The surface covered by the binder lay on a DUF1573 domain-containing protein from the Bacteroidota/Chlorobiota group. It consisted of strands carrying both hydrophobic and polar side chains, neighbouring polar loops, and a hydrophobic helix near the N terminus. The binder was a 63-residue minibinder that met this surface with two helices.

Target sequence: MNKWIFSLIVGIFFQINAFSQDSTQVIRDTIFAPDAPRITFTSNTFHFGNLKMGNSVSHTFEFTNTGKKDLKILSVQTSCNCTTTLLEKKIIRPGEKGRITVIYTPKPNQKNEQKKVILVISNAINKEELLYMTGFVEP

Starting binder sequence: QEGKNLFSDEELELISEIHKEMVEYLKELMDEASEQGDKELEEMTEMMWIMINRIMAKILEAQ

Predicted complex (target, then binder):
């Protein structure tokens, strides 16, 4: 019964975004900040195959700071409370590697094809990276 | 009017609390859409979840 309140809050937040962000700034930062941190994942998707209900699956996403300044991981968000994350280091120096471990434990209603999304936000020039855990959950 | 003080501490606390509640509602909606096999709703709520986290990150950067 919170659909109306939810729609109003989401609408308000979208309006705030329209007023607080300038796409020109993103372009300027790309052109005039060639040394900016860059987060480069080895792979953005993990296929966990068949997972039996009651079990968990874990995967570690590795990345490198391929830029020339310190990379700071600002936020790691999950699309479901059924996933937990472990970020080894928040600050990754140029050329250094970092790791994000994701553990997926299916809820009872999560059968068959499953996709879980992890949103990684950083100070990199590619500010937002999406990671995926995909597979099939056997009842 | 510097980028560091767009919002007072009290305003940031309220914004953060609203964001937290919106994130939790969107997670619940994504779960429900997935359970019902409604892929269109699931993708729409995923997009909204991405956008509200982007907005919060931008607000924090502007401070």
């Amino acid at each position: 019964m919170n659909k109306w309140i939810f729609s109003l809050i989401v609408g308000i937040f979208f309006q705030i975004n329209a007023f607080s962000q300038d796409s020109t700034q993103v372009i300027r930062d790309t052109i005039f900040a060639p040394d900016a941190p860059r987060i480069t994942f080895t792979s953005n998707t993990f296929h966990f195959g068949n997972l039996k209900m009651g079990n968990s699956v874990s995967h570690t996403f590795e990345f490198t700071n391929t830029g020339k300044k310190d990379l700071k991981i600002l936020s790691v968000q999950t699309s479901c409370n059924c996933t937990t994350t472990l970020l080894e280091k928040k600050i990754i120096r140029p050329g250094e590697k970092g790791r994000i471990t994701v553990i997926y434990t299916p809820k009872p209603n999560q059968k068959n094809e499953q996709k879980k999304v992890i949103l990684v936000i950083s100070n990199a020039i590619n500010k937002e990276e999406l990671l995926y855990m995909t597979g099939f959950v056997e009842p | 009017q510097e980028g560091k003080n767009l919002f007072s501490d009290e305003e940031l606390e309220l914004i953060s609390e609203i964001h937290k509640e919106m994130v939790e509602y969107l997670k619940e909606l994504m779960d429900e859409a997935s359970e019902q096999g409604d892929k269109e709703l699931e993708e729409m709520t995923e997009m909204m979840w991405i956008m509200i986290n982007r907005i919060m990150a931008k607000i924090l950067e502007a401070q």

All structures were computed, as was every verdict on whether binding rose, fell or held; nothing was measured.

## Trial 1: positions 25 and 35

The starting binder received Y to F at position 25 and E to Q at position 35, both in its first helix. Y25 had rested against target F6, and E35 had hydrogen-bonded to target N109.

The variant was expected to be a stronger binder, and both substitutions were kept. F25 lay against target M1, while Q35 touched target Q110 and hydrogen-bonded to target Q114. Binder I50 also reached target L119, and binder E61 lost its salt bridge to target K127. An amide, which both donates and accepts hydrogen bonds, may have suited the glutamine-rich patch, but neither substitution was tested alone.

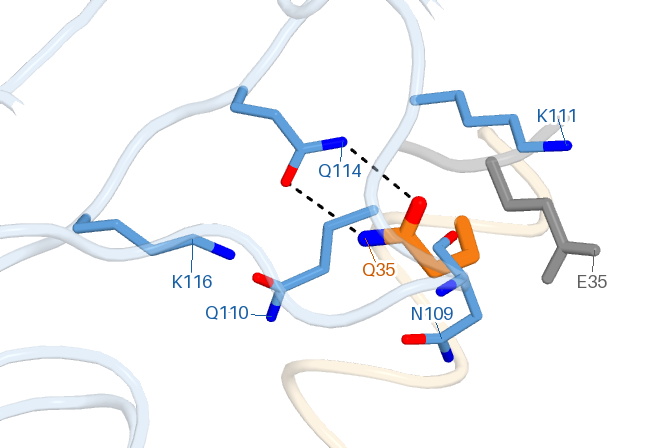
E to Q at position 35 is shown near target N109, Q110 and Q114, with the old side chain gray, the new one orange and target residues blue. These views use one predicted model apiece and draw its polar contacts as dashes; the text counts only contacts that most of the models share.

## Trial 2: positions 46, 47 and 48

The second helix took E to D at position 46, M to W at position 47 and M to I at position 48. E46 had grazed target V117 and Y132, M48 had brushed target F6 and I9, and M47 had no lasting contact.

This was expected to be a much weaker binder than the best design so far, and it was dropped. It could not be placed reliably on the target. Aspartate and isoleucine favor helices less than the residues they replaced, so the helix itself may have suffered.

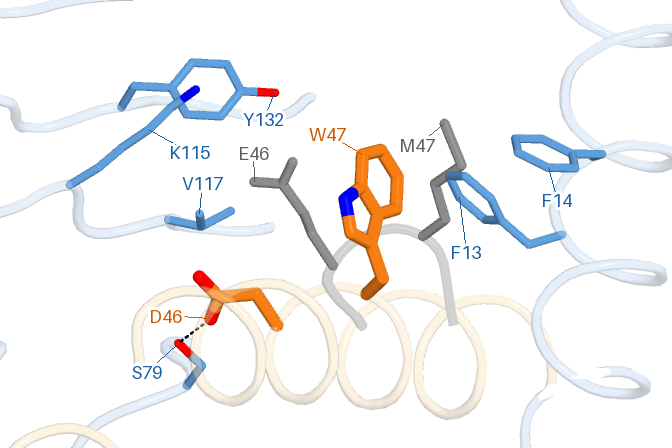
E to D at position 46 and M to W at position 47 appear with target F13, F14, K115, V117 and Y132.

## Trial 3: positions 24 and 26

Next came E to H at position 24 and L to Y at position 26, in the first helix. E24 had hydrogen-bonded to N81 in a target loop, whereas L26 by now had no regular partner.

A weaker binder was expected, so neither was retained. The binder shifted on the target, and neither new side chain held a contact. Losing the hydrogen bond may have contributed, although the tyrosine could also have been responsible.

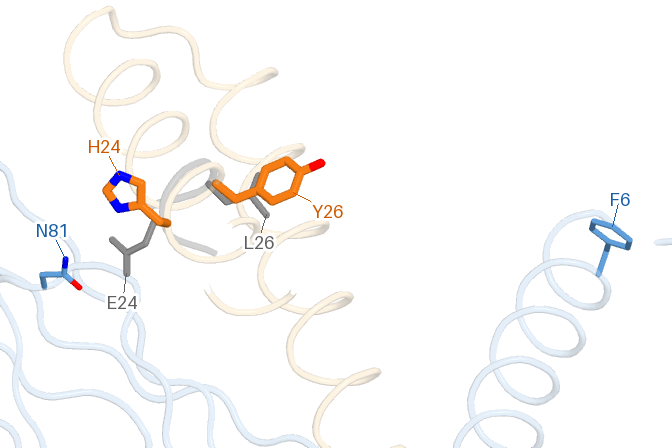
E to H at position 24 and L to Y at position 26 are drawn with target F6 and N81.

## Trial 4: positions 31, 35 and 38

This trial combined D to P at position 31, Q to Y at position 35 and D to E at position 38. From the first helix, D31 and Q35 had hydrogen-bonded to target Q110 and Q114, respectively. D38 sat in a loop without a target partner.

The combination was expected to be a far weaker binder and was discarded. No dependable complex emerged. Proline lacks the backbone hydrogen that a helix needs, so it plausibly distorted this segment just as two hydrogen-bonding side chains were replaced.

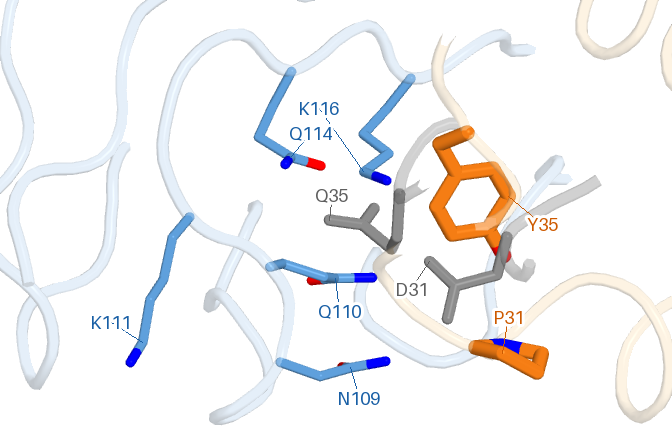
Q to Y at position 35 and D to P at position 31 are shown with target N109, Q110, Q114 and K116.

## Trial 5: positions 25 and 49

F to M at position 25 was paired with W to S at position 49. F25 had touched target M1, while W49, in the second helix, had spread across target Q77, T78, S79, V117 and L119.

The pair was set aside, as it was expected to give a much weaker binder. Its placement on the target was uncertain. Serine is far too small to cover the surface that a tryptophan ring buries, making position 49 the likelier cause.

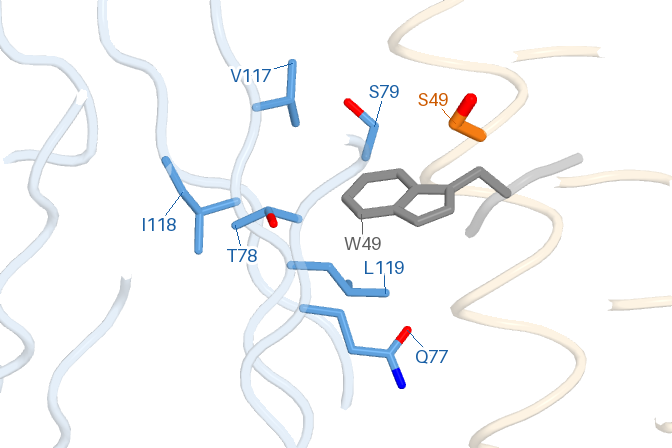
W to S at position 49 appears among target Q77, T78, S79, V117 and L119.

## Trial 6: position 24

A single substitution, E to R at position 24, reversed the charge of a side chain that had hydrogen-bonded to target N81.

The result was expected to be a weaker binder, and E24 stayed. Arginine, like histidine before it, found no lasting contact. Glutamate probably offered a hydrogen-bond acceptor at a suitable distance, and added positive charge may also have been unwelcome on a lysine-bearing target surface.

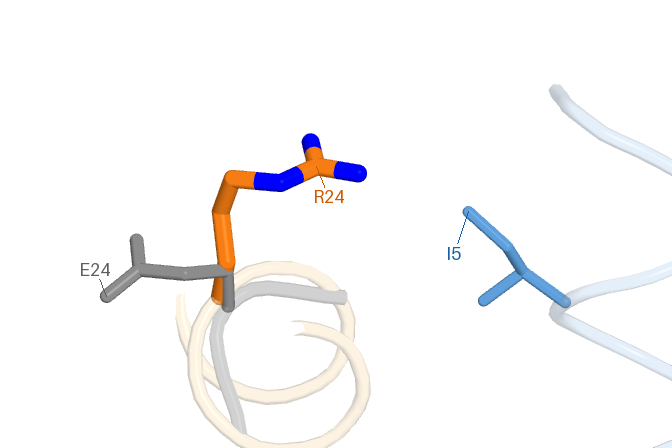
E to R at position 24 is drawn with target I5.

## Trial 7: positions 26, 46 and 57

The substitutions were L to R at position 26, E to T at position 46 and A to I at position 57. L26 had no consistent contact, E46 had skimmed target V117 and Y132, and A57 had sat against target I121.

A far weaker binder was expected, and all three were dropped. With no trustworthy arrangement of the complex, contacts could not explain the loss. One possibility was that arginine disturbed hydrophobic packing within the binder.

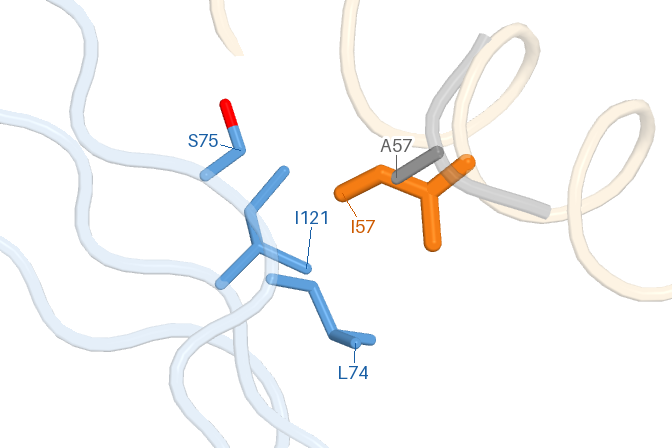
A to I at position 57 is shown beside target L74, S75 and I121.

## Trial 8: positions 1 and 21

Q to N at position 1 altered the binder's N terminus, and E to A at position 21 altered its first helix. Neither old residue had engaged the target consistently.

This variant was expected to be a stronger binder and became the best design so far. The new residues did not engage the target either, so contacts offered no explanation. Alanine's strong preference for helices may have steadied the fold.

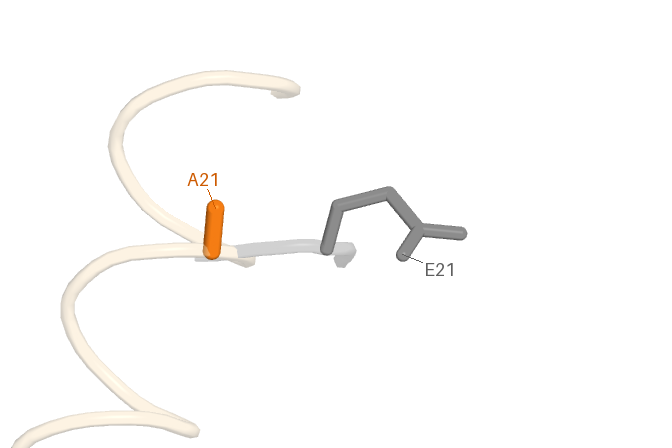
E to A at position 21 is shown, with no target residue near enough to draw.

## Trial 9: positions 35 and 52

Q to K at position 35 came with I to L at position 52. Q35 had contacted target Q110 and Q114, and I52, in the second helix, had leaned on target F13.

Together they were expected to make a much weaker binder, and neither was kept. K35 lay against target N109 instead, L52 lost hold of the target, and binder D31 lost its hydrogen bond to target Q110 and a salt bridge to target K116. Nearby target lysines may have repelled K35, though the lost hydrophobic contact could also have mattered.

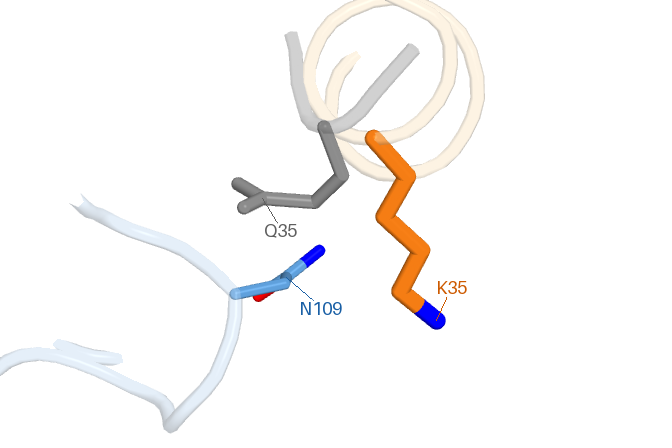
Q to K at position 35 appears with target N109.

## Trial 10: positions 44 and 51

Two second-helix methionines became polar through M to D at position 44 and M to Q at position 51. They had touched target F6 and N17, respectively.

Binding was expected to be about the same, and the methionines remained. Both contacts disappeared, while binder E46 gained a salt bridge to target K115. Either those contacts contributed little or the salt bridge offset their loss.

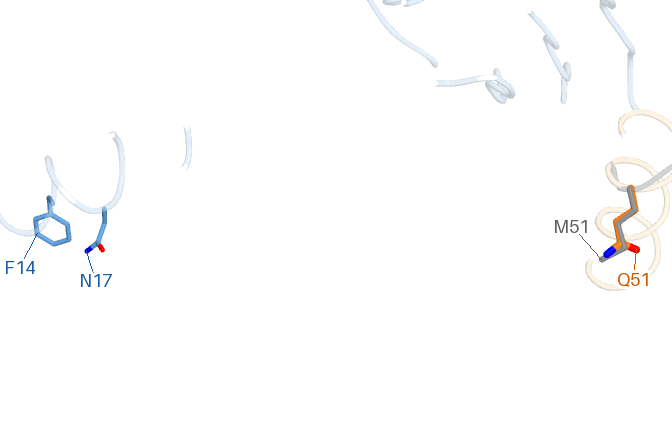
M to Q at position 51 is drawn near target F14 and N17.

## Trial 11: position 34

S to E at position 34 was tried alone. The serine, near the end of the first helix, had made no persistent contact.

The design was expected to be a stronger binder, and E34 was carried forward. It hydrogen-bonded to the backbone of target K115 and formed a salt bridge with target K116, which binder D31 gave up. The longer, negatively charged side chain apparently reached a positive stretch of strand that serine could not.

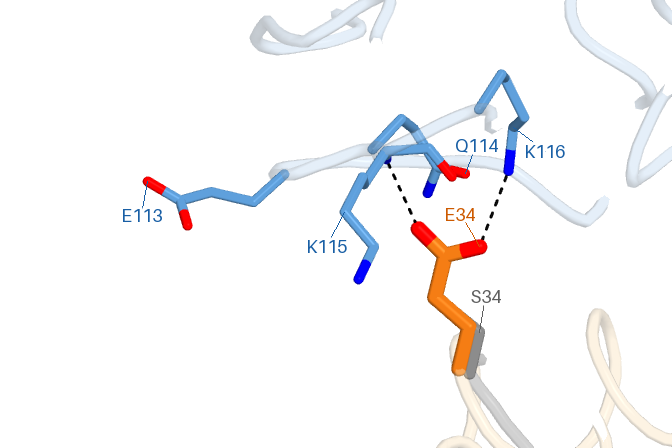
S to E at position 34 is shown alongside target E113, Q114, K115 and K116.

## Trial 12: positions 34, 53 and 54

E to D at position 34 was combined with N to R at position 53 and R to Y at position 54. E34 had held target K115 and K116. In the second helix, N53 had rested on target Q77 and L119, and R54 had formed a salt bridge with target E128.

Expected to be a far weaker binder, the variant was discarded. It had no reliably defined position on the target. Shorter reach at position 34, crowding at 53 and the loss of charge at 54 were all plausible causes.

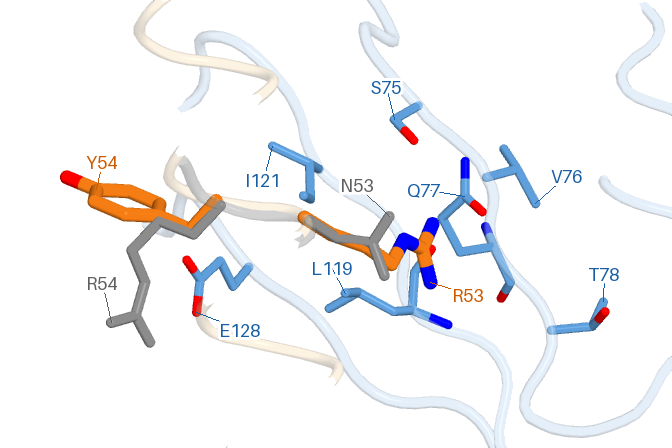
N to R at position 53 and R to Y at position 54 appear with target Q77, L119, I121 and E128.

## Trial 13: positions 30, 31 and 49

This trial made M to Y at position 30, D to W at position 31 and W to N at position 49. M30 had touched target S79, and D31 had a salt bridge to target K107 and hydrogen bonds to target N109 and Q110. W49 had covered the patch around target V117 and L119.

The expectation was a much weaker binder, so nothing was kept. No convincing bound structure was obtained. The substitutions removed both a charged anchor and a broad aromatic contact, and either loss might have sufficed.

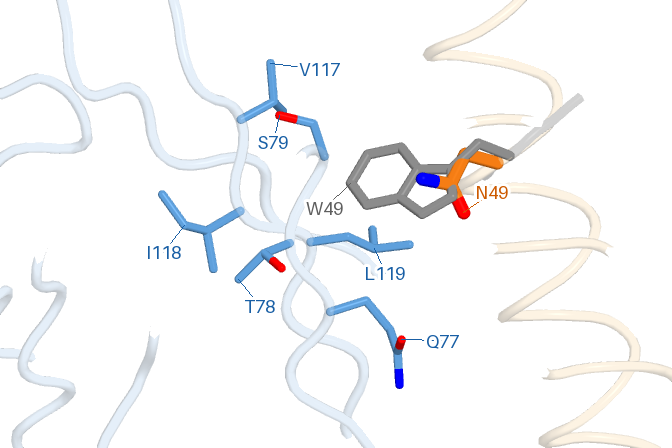
W to N at position 49 is drawn with target Q77, T78, S79, V117, I118 and L119.

## Trial 14: positions 55, 57 and 58

Late in the second helix came I to T at position 55, A to V at position 57 and K to E at position 58. Only A57 had a regular partner, target I121.

The three together were expected to yield a stronger binder and were adopted. T55 met target F13, V57 touched both L74 and I121 on the target, and E58 stayed free. Valine may have filled that hydrophobic patch better than alanine, but its share was not isolated, and the larger isoleucine had been part of an unfavorable combination in trial 7.

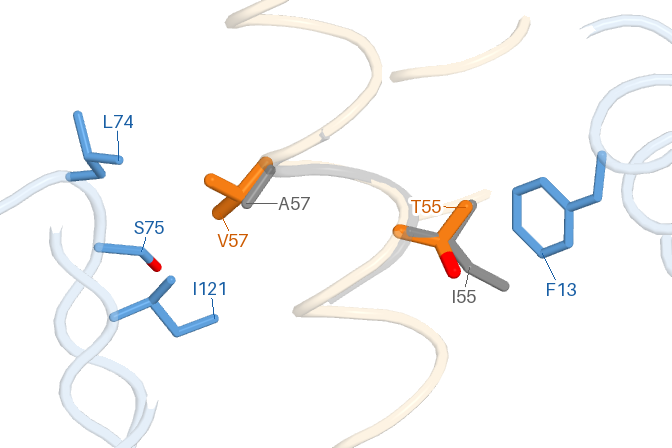
A to V at position 57 and I to T at position 55 are shown with target F13, L74 and I121.

## Trial 15: positions 27 and 46

K to I at position 27 and E to F at position 46 made a charged residue in each helix hydrophobic. K27 had touched target S79 and hydrogen-bonded to target N81, and E46 had paired with target K115.

The variant was expected to be a comparable binder, leaving the best design so far unchanged. I27 lay along target S79, C80 and N81, and F46 against target V117 and L130. Binder D31 regained target K116 but lost target N109, while binder E24 and I50 lost target N81 and L130, respectively. New packing seemed roughly to balance the lost interactions.

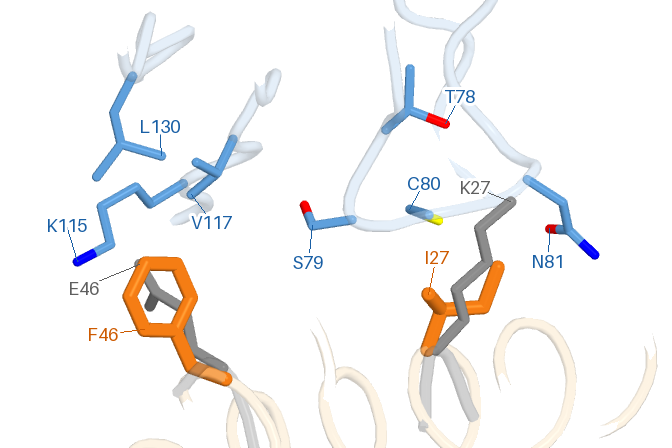
K to I at position 27 and E to F at position 46 appear with target S79, C80, N81, K115, V117 and L130.

## Trial 16: positions 6 and 27

L to P at position 6 accompanied K to T at position 27. L6, in the binder's opening loop, had no stable contact, whereas K27 had engaged target S79 and N81.

This was expected to be a much weaker binder and was dropped. The binder moved, neither new residue held the target, and binder E24 and D31 lost their hydrogen bonds to target N81 and N109, respectively. Threonine perhaps offered neither lysine's reach nor isoleucine's hydrophobic surface, though proline may also have reshaped the loop.

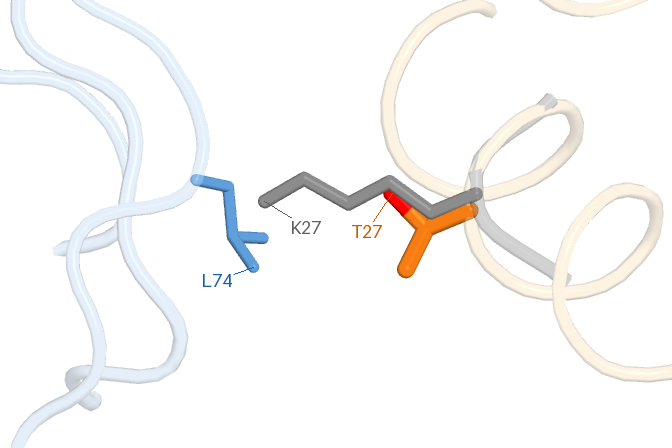
K to T at position 27 is drawn with target L74.

## Trial 17: position 49

W to N at position 49 was made on its own. The tryptophan had spanned target Q77, T78, S79, V117 and L119.

A far weaker binder was expected, and W49 was retained. The variant could not be seated on the target with any certainty. Here the loss belonged to position 49 alone, suggesting that a small polar side chain could not replace the broad ring, in agreement with trials 5 and 13.

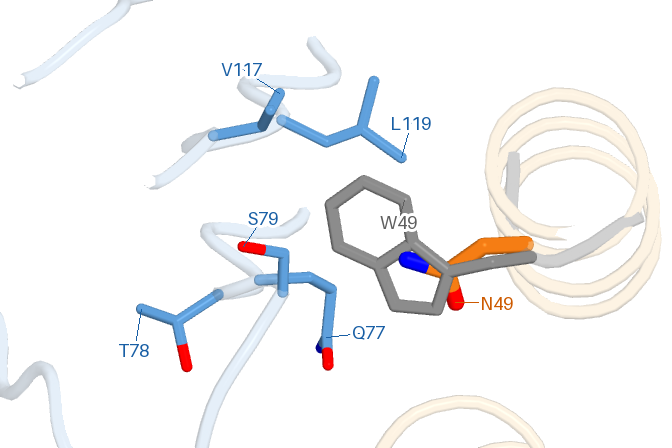
W to N at position 49 is shown among target Q77, T78, S79, V117 and L119.

## The resulting design and the target's preferences

The best design overall came from trial 14 and was expected to be a much stronger binder than the start, with a confidently predicted interface. It carried the new residues N1, A21, F25, E34, Q35, T55, V57 and E58.

Final binder sequence: NEGKNLFSDEELELISEIHKAMVEFLKELMDEAEQQGDKELEEMTEMMWIMINRTMVEILEAQ

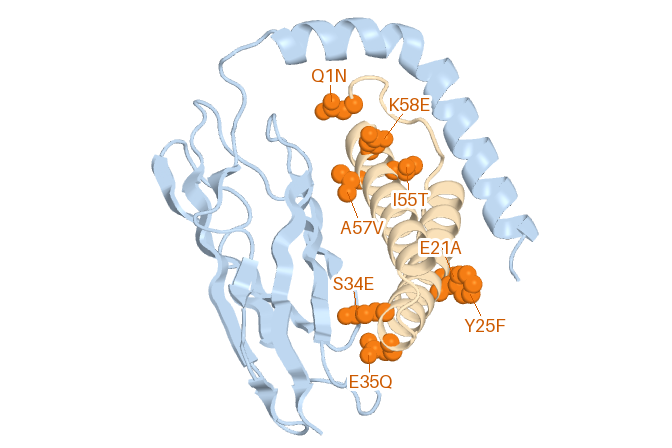
The whole final complex is shown with the target pale blue, the binder pale orange and side chains that differ from the start as orange spheres.

On the binder's second helix, the predictions favored a large aromatic side chain, W49, across the target strands bearing Q77, V117 and L119. Around it, binder I50 and N53 covered target L119, binder R54 paired with target E128, and the modestly sized hydrophobic V57 met target L74 and I121. Evidence for these supporting positions came only from contacts or combined substitutions.

On the first helix, the predictions favored acids and amides facing the target's lysines and amides. Binder E34 at target K115 and K116, and binder E24 at target N81, had support from single substitutions. Binder D31 and Q35 extended that network to target K107, N109, Q110 and Q114. Binder positions 27 and 46 jointly tolerated hydrophobic replacements, and positions 44 and 51 polar ones.

The predictions argued most clearly against a small polar residue at binder position 49 and against arginine at 24. Less directly, they discouraged proline within the first helix, threonine at 27 and lysine at 35.